Our target was a nuclear transport factor 2 family protein from Sphingosinicella, or possibly one domain of it. The site was a short helix and the loops nearby.

Here is the target: MSDERDDLQAVERAFWFGDAEHYRACLTPGCLMVFPGMGIVGRKQLIAGIEAGPRWSAVSFQDWRRDDPQEGVAIVAYRATATRAGMDAPYRALCGSVHVRDGGRWRLAFHQQSIEG

And here is the starting design, a 92-residue minibinder: MLETLIESLRRSFRVYQRADEEERAAIQFFIRTTLDQIGRAAGDDEGALRLVVSQLRDIARESGFKSEDDFYDFLEDINPAVARRLRRVRDQ

Folding the sequences together gives this model.
């Protein structure tokens, strides 16, 4: 029925809301992320940024797609609409992530956001 | 809204003080974007702008800057448009 493989939307949402401790626990050691403006960041830079800045207060996902090209590797793609304090309008992005299974749980290995519009 | 943004900025500077060079680049990006949000939220409201300037004085002191001028020089390197506007309000 439901298992950890089926919870990747919840796993993804946890990174949008998560604090630095969540990132430390759930990123792969070599995680890379790509953001508009900030560019390409590694694990250390990403955790520092999460620690320094506000977290999203709401996020919704649309057009969610998942493909597991092999056991223990999941690719997800989706549209995100997110808000936080101080924003005039919602943030909208097309997103992709790669999750890998490590030690019986999913860890985020790659994430990219592209501003939609 | 504005108070929340100022607290986000204070948090960013607190983390910045203990960060190494690699970490600081990411934190500076968030300082820049938070300043954009503060500028938009304050708009042309003189009371709001004065509140921001007052809080920036406290943040500069808490963050160990040698002077307010050094702090505003730092902010101008990150977000010149908003920092110069706030500096003009401070100087009035």
């Amino acid at each position: 029925m439901s298992d950890e493989r089926d919870d990747l939307q919840a796993v993804e949402r946890a990174f949008w809301f998560g604090d630095a401790e969540h990132y430390r626990a759930c990123l792969t050691p070599g995680c890379l992320m790509v953001f508009p403006g900030m560019g390409i960041v590694g694990r250390k830079q990403l955790i520092a940024g999460i620690e320094a800045g506000p977290r999203w207060s709401a996020v919704s996902f649309q057009d969610w797609r998942r493909d597991d090209p092999q056991e223990g590797v999941a690719i997800v793609a989706y549209r995100a609409t997110a808000t936080r304090a101080g924003m005039d309008a919602p943030y909208r992005a097309l997103c992709g992530s790669v999750h890998v299974r490590d030690g019986g749980r999913w860890r985020l290995a790659f994430h990219q956001q592209s501003i939609e519009g | 809204m504005l108070e929340t943004l100022i607290e986000s900025l204070r948090r960013s500077f607190r983390v910045y003080q203990r960060a190494d060079e690699e970490e600081r680049a990411a934190i500076q990006f968030f300082i820049r974007t938070t300043l954009d949000q503060i500028g938009r939220a304050a708009g042309d409201d003189e009371g709001a702008l004065r509140l921001v300037v007052s809080q920036l004085r406290d943040i500069a002191r808490e963050s160990g800057f040698k002077s307010e001028d050094d702090f505003y020089d730092f902010l101008e390197d990150i977000n010149p448009a908003v920092a110069r506007r706030l500096r003009r309000v401070r100087d009035q």

Every structure and every effect on binding here was computed, not measured. The binder laid its first two helices against the target's helix, which runs from Lys44 to Ala52, and reached the loops around Met38, Pro54 and Gly86. Each design was made from the best one so far, the baseline, and compared with it.

We begin with Glu23Ser, in the binder's second helix, where the glutamate lay against the target's Lys44 and Ala48. With serine in place, the binder was predicted to fall far below the baseline, and no reliable pose emerged. Serine probably lacked the reach to cover that patch, and it also removed a negative charge near the lysine.

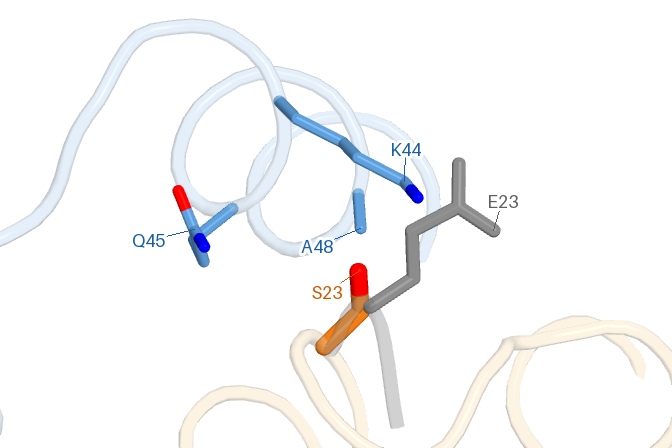
Glu23Ser near the target's Lys44, Gln45 and Ala48, with the old side chain in gray, the new one in orange and target residues in blue. Here and below, any dashes link polar atoms that lie close in one sampled model; the text follows the consensus of the predictions, so the two can differ.

The next design combined Met1Ala with Glu23Tyr, replacing the methionine that rested on the target's Gly86 and that same glutamate. The predicted verdict was a severely impaired binder, again without a trustworthy pose. Either mutation could have been responsible, but serine and tyrosine both lack glutamate's charge, so size alone may not satisfy position 23.

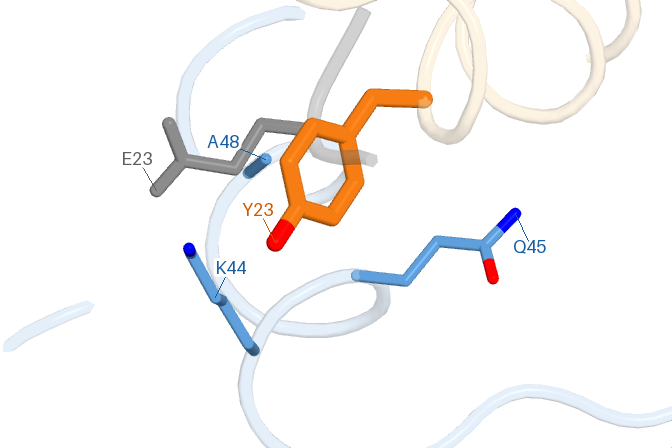
Glu23Tyr beside the target's Lys44, Gln45 and Ala48.

Then came Leu5His and Arg11Glu, in the first helix. The leucine only grazed the target's Gly86, while the arginine hydrogen-bonded to the backbone of Glu51 and leaned on Ala52. This design was predicted to bind far more loosely and could not be placed with confidence. Glutamate cannot donate that hydrogen bond and might repel Glu51, though the histidine may have shared the blame.

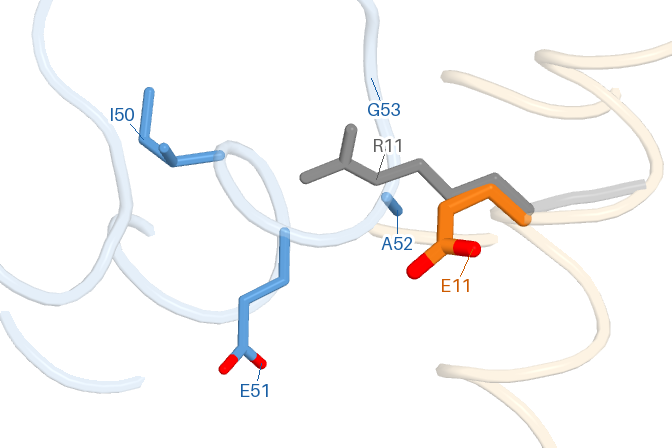
Arg11Glu with the target's Ile50, Glu51, Ala52 and Gly53.

Ser8Ile and Ser12Met replaced a serine that brushed the target's Ala52 and Pro54, and another that hydrogen-bonded to the Ala52 backbone. With both in place, the binder was predicted to roughly match the baseline. Ile8 settled on Pro54 and Met12 on Ala52, while the binder's Glu22 left Lys44. New nonpolar contact may have offset the lost hydrogen bond, and the baseline stayed.

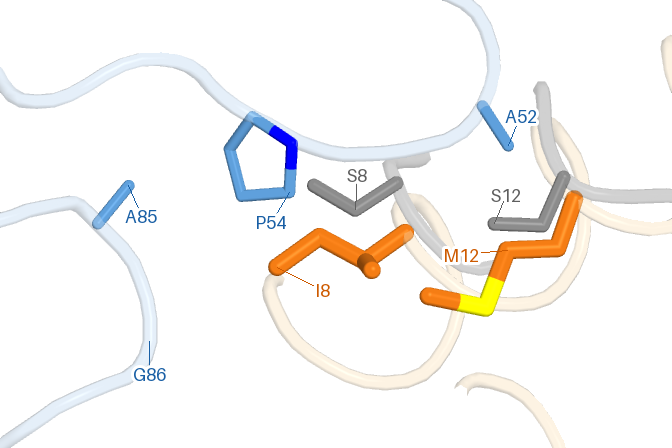
Ser8Ile and Ser12Met near the target's Ala52, Pro54, Ala85 and Gly86.

Ile27Ala shortened a side chain that sat on the target's Ala48 and Ala52. The computed verdict was an essentially equivalent binder. Ala27 hardly reached Ala52, and Glu22 lost Gln45, but the binder's Arg11, Ala26 and Phe30 gained contact with Glu51, Ala48 and Pro54, respectively. The neighbours apparently compensated. The isoleucine stayed.

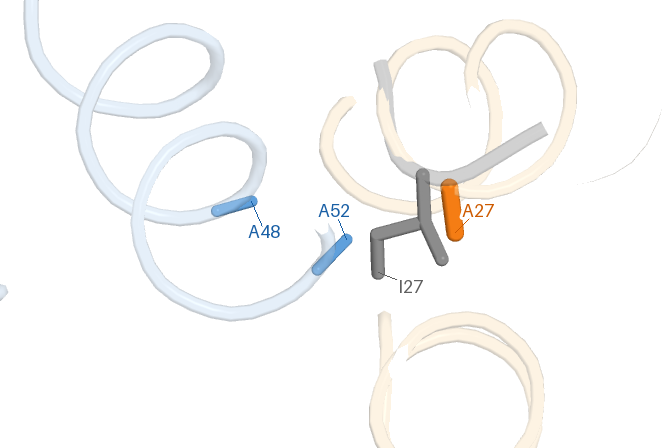
Ile27Ala opposite the target's Ala48 and Ala52.

Arg40Asn changed a residue farther along the second helix that had no lasting contact with the target. The binder was predicted to hold on about as tightly as before. Asparagine found no steady partner either, which would explain the indifference, and it was not kept.

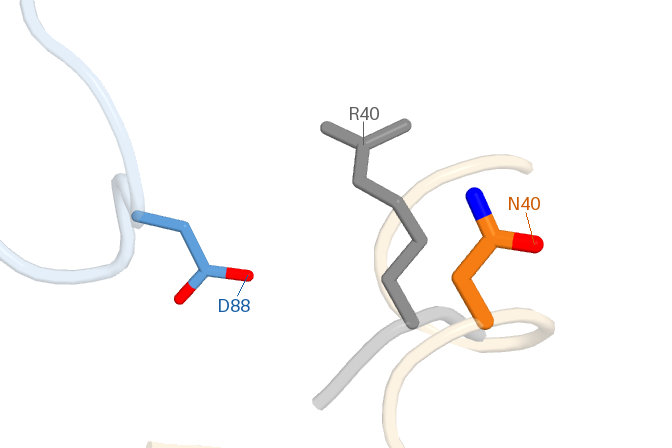
Arg40Asn and the target's Asp88.

Next were Glu22Met and Gln37Tyr. The glutamate lay against the target's Lys44 and Gln45, and the glutamine skimmed Arg84, Gly86 and Met87. With these mutations, the binder was predicted to underperform the baseline. Met22 kept only Gln45, while Tyr37 rested on Arg84 and Met87. Losing an acid near Lys44 may have hurt, or the ring may have suited the loop poorly; the pair could not tell us which.

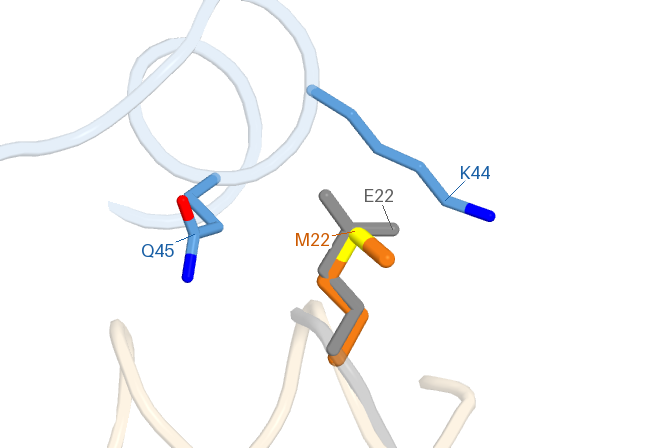
Glu22Met beside the target's Lys44 and Gln45.

Glu22Asp and Phe29Asp shortened that glutamate and replaced a ring that covered the target's Gly37 and Met38. The predicted verdict was a badly impaired binder, with no dependable pose. Aspartate preserved the charge at position 22, so my suspicion falls on position 29, where a charged group would be a poor partner for methionine.

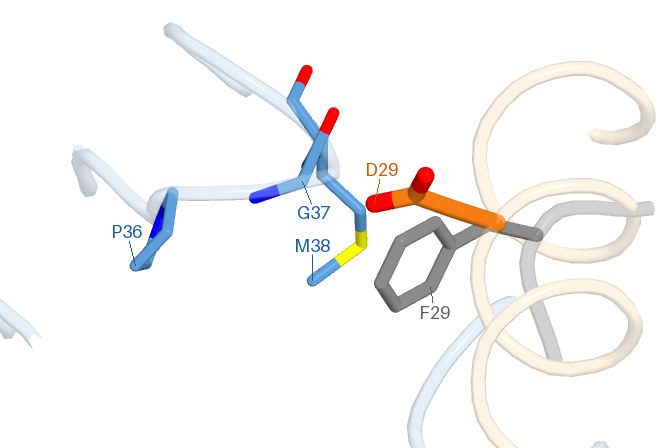
Phe29Asp facing the target's Pro36, Gly37 and Met38.

Glu22Thr and Phe29Lys revisited the same residues, over the target's Lys44 and Gln45 and its Gly37 and Met38. Predicted binding was far looser, and again no convincing pose formed. Charges of both signs had now fared badly at position 29, suggesting a need for nonpolar surface, although position 22 had changed each time too.

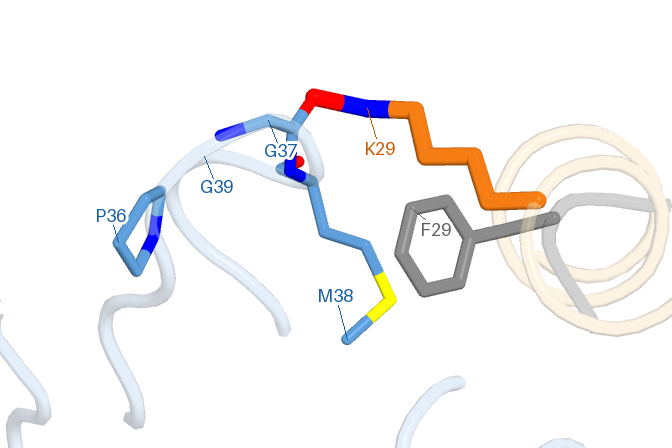
Phe29Lys near the target's loop from Pro36 to Gly39.

Met1His and Ala26Thr altered the binder's contacts with the target's Gly86 and Gln45, respectively. With this pair, the binder was expected to perform about like the baseline. Both new residues kept those partners, while Glu22 lost Lys44 and Ile27 lost Ala48. Both positions seemed to tolerate some change, but neither mutation was carried forward.

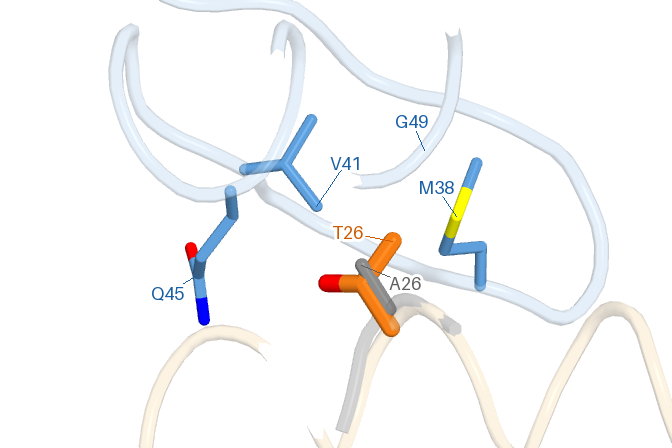
Ala26Thr with the target's Met38, Val41, Gln45 and Gly49.

Val15Leu came with Gln37Lys. The valine sat against the target's Glu51 and Ala52, and the glutamine lay at the edge of the Arg84 loop. The computed verdict was an impaired binder. Leu15 kept the same partners, and the binder's Phe30 gained Pro54 as Ile27 lost Ala48. Lys37 brought a positive charge close to Arg84, so repulsion was a plausible cause, though the larger leucine could not be cleared.

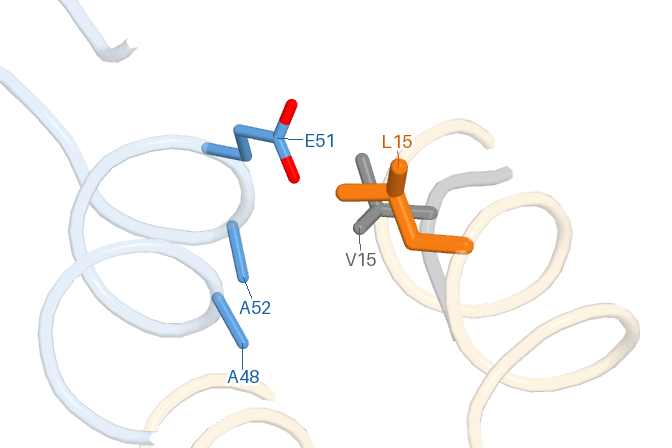
Val15Leu against the target's Ala48, Glu51 and Ala52.

Thr33Glu and Thr34Ala replaced two second-helix threonines, neither in steady contact with the target. This design was predicted to bind more tightly, and it became the baseline. The new residues made no steady contact either, so the interface did not explain the gain. Glutamate and alanine both favor helices more than threonine does, and perhaps they steadied this one.

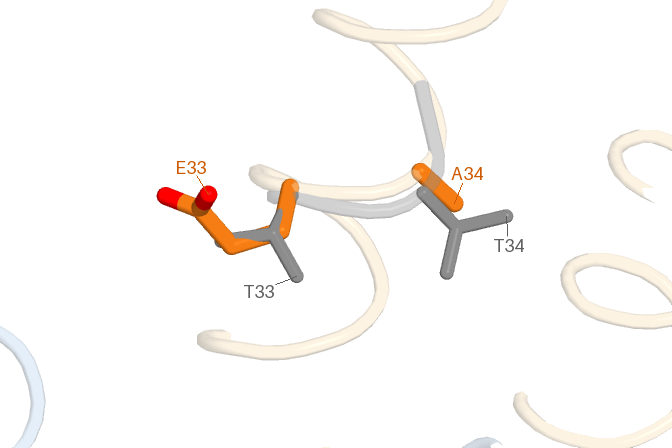
Thr33Glu and Thr34Ala, with no target residue near enough to draw.

On that background, Val15Ser changed the valine over the target's Glu51 and Ala52. With serine there, the binder was predicted to underperform the baseline. Ser15 still touched Ala52 but lost Glu51. This time the mutation stood alone, and it suggested that valine's nonpolar branches covered this end of the target's helix better than a small polar group could.

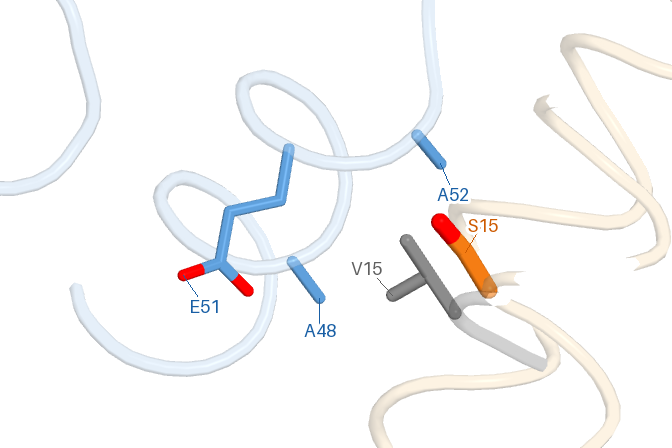
Val15Ser near the target's Ala48, Glu51 and Ala52.

Ala26Val enlarged the alanine that rested on the target's Gln45. The predicted verdict was an improved binder, and it became the baseline. Val26 stayed on Gln45, while the binder's Met1 regained Gly86 and Arg11 regained Ala52. A little more nonpolar bulk probably made a snugger fit. Threonine, similar in shape but polar, had brought no gain in its earlier pairing.

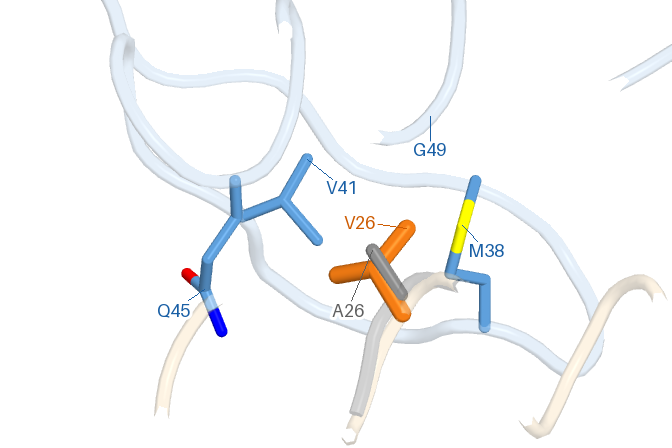
Ala26Val among the target's Met38, Val41, Gln45 and Gly49.

Ser8Asn and Phe30Val changed the serine that grazed the target's Ala52 and Pro54, and a ring that by then spanned Met38, Gly49, Gly53 and Pro54. Predicted binding was tighter, and both were carried forward. Asn8 lay on Pro54, and Val30 on Gly49 and Ala52. The binder's Val26 gained Met38 and Ile27 regained Ala48, while Thr4 left Ala85. The smaller residue at position 30 may have let the helices sit closer, but neither mutation was tested alone.

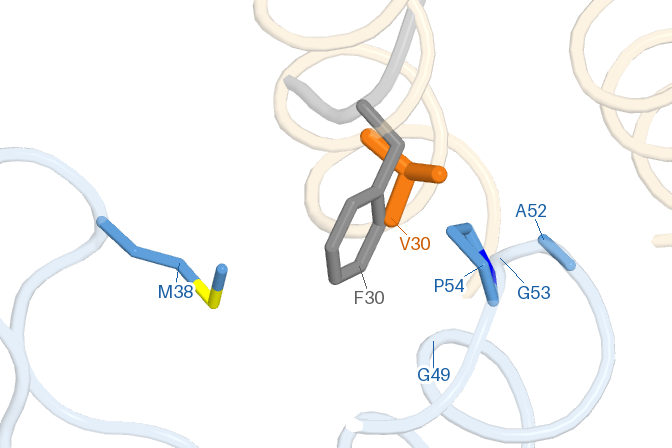
Phe30Val with the target's Met38, Gly49, Ala52, Gly53 and Pro54.

Arg40Tyr replaced an arginine that, in this baseline, formed a salt bridge with the target's Asp88. With tyrosine in place, the binder was predicted to roughly match the baseline. Tyr40 leaned on Asp88, the binder's Leu5 and Gln37 picked up Ala85 and Gly86, and Ser12 traded its hydrogen bond for simple contact with Ala52. The salt bridge thus seemed replaceable, though the arginine stayed.

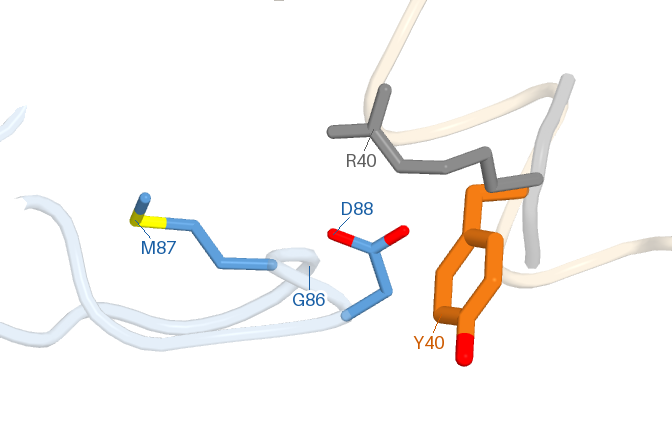
Arg40Tyr near the target's Gly86, Met87 and Asp88.

Val26Asn put an amide where valine touched the target's Met38 and Gln45. The computed verdict was an impaired binder, so the valine stayed. Asn26 kept both partners and added a hydrogen bond to the Gln45 backbone, while Ser12 again exchanged its bond to Ala52 for plain contact. The new bond probably did not repay the cost of taking a polar group out of water.

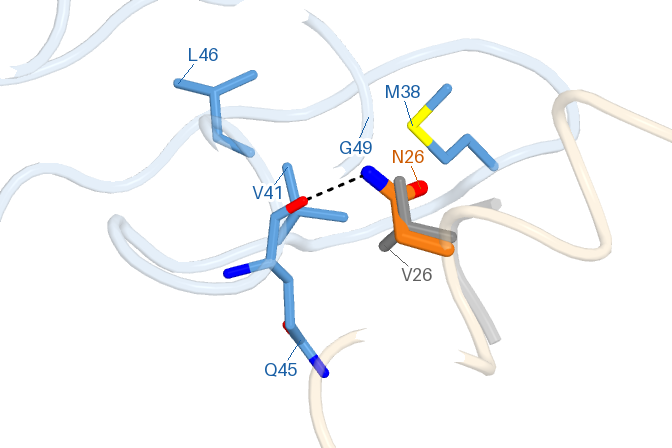
Val26Asn beside the target's Met38, Val41, Gln45, Leu46 and Gly49.

The best design overall therefore carried Ser8Asn, Ala26Val, Phe30Val, Thr33Glu and Thr34Ala. It was predicted to bind far better than the starting design, with a confidently modelled interface.

Its sequence was: MLETLIENLRRSFRVYQRADEEERAVIQFVIREALDQIGRAAGDDEGALRLVVSQLRDIARESGFKSEDDFYDFLEDINPAVARRLRRVRDQ

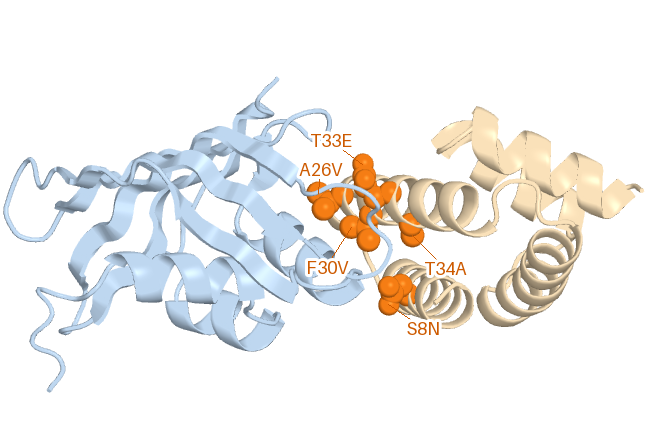
The whole final complex, with the target in pale blue, the binder in pale orange and the mutated side chains as orange spheres.

So what does this target want? The predictions favor compact nonpolar side chains against its helix, whose Ala48, Gly49 and Ala52 offer a low, flat surface. On the binder, that means valine at positions 15 and 26, and probably at 30, with Asn8 alongside on Pro54. Position 27 accepted isoleucine or alanine. Phe29 appears worth keeping over the target's Gly37 and Met38, though it was only changed in pairs.

Around that core, the predictions favor the binder's Glu23 beside the target's Lys44, which also formed a salt bridge with the binder's Asp20, a residue never varied. They also favor keeping Arg11 at the Glu51 backbone, on the evidence of one paired design. Helix-friendly residues at 33 and 34 helped as a pair, while the Ser12 hydrogen bond and the Arg40 salt bridge looked negotiable.

The predictions argue against serine at 15 or 23 and asparagine at 26. More tentatively, they discourage a charge at 29, an acid at 11, and a positive charge at 37 facing the target's Arg84. On this modelled surface, a close nonpolar fit seemed to count for more than an added hydrogen bond.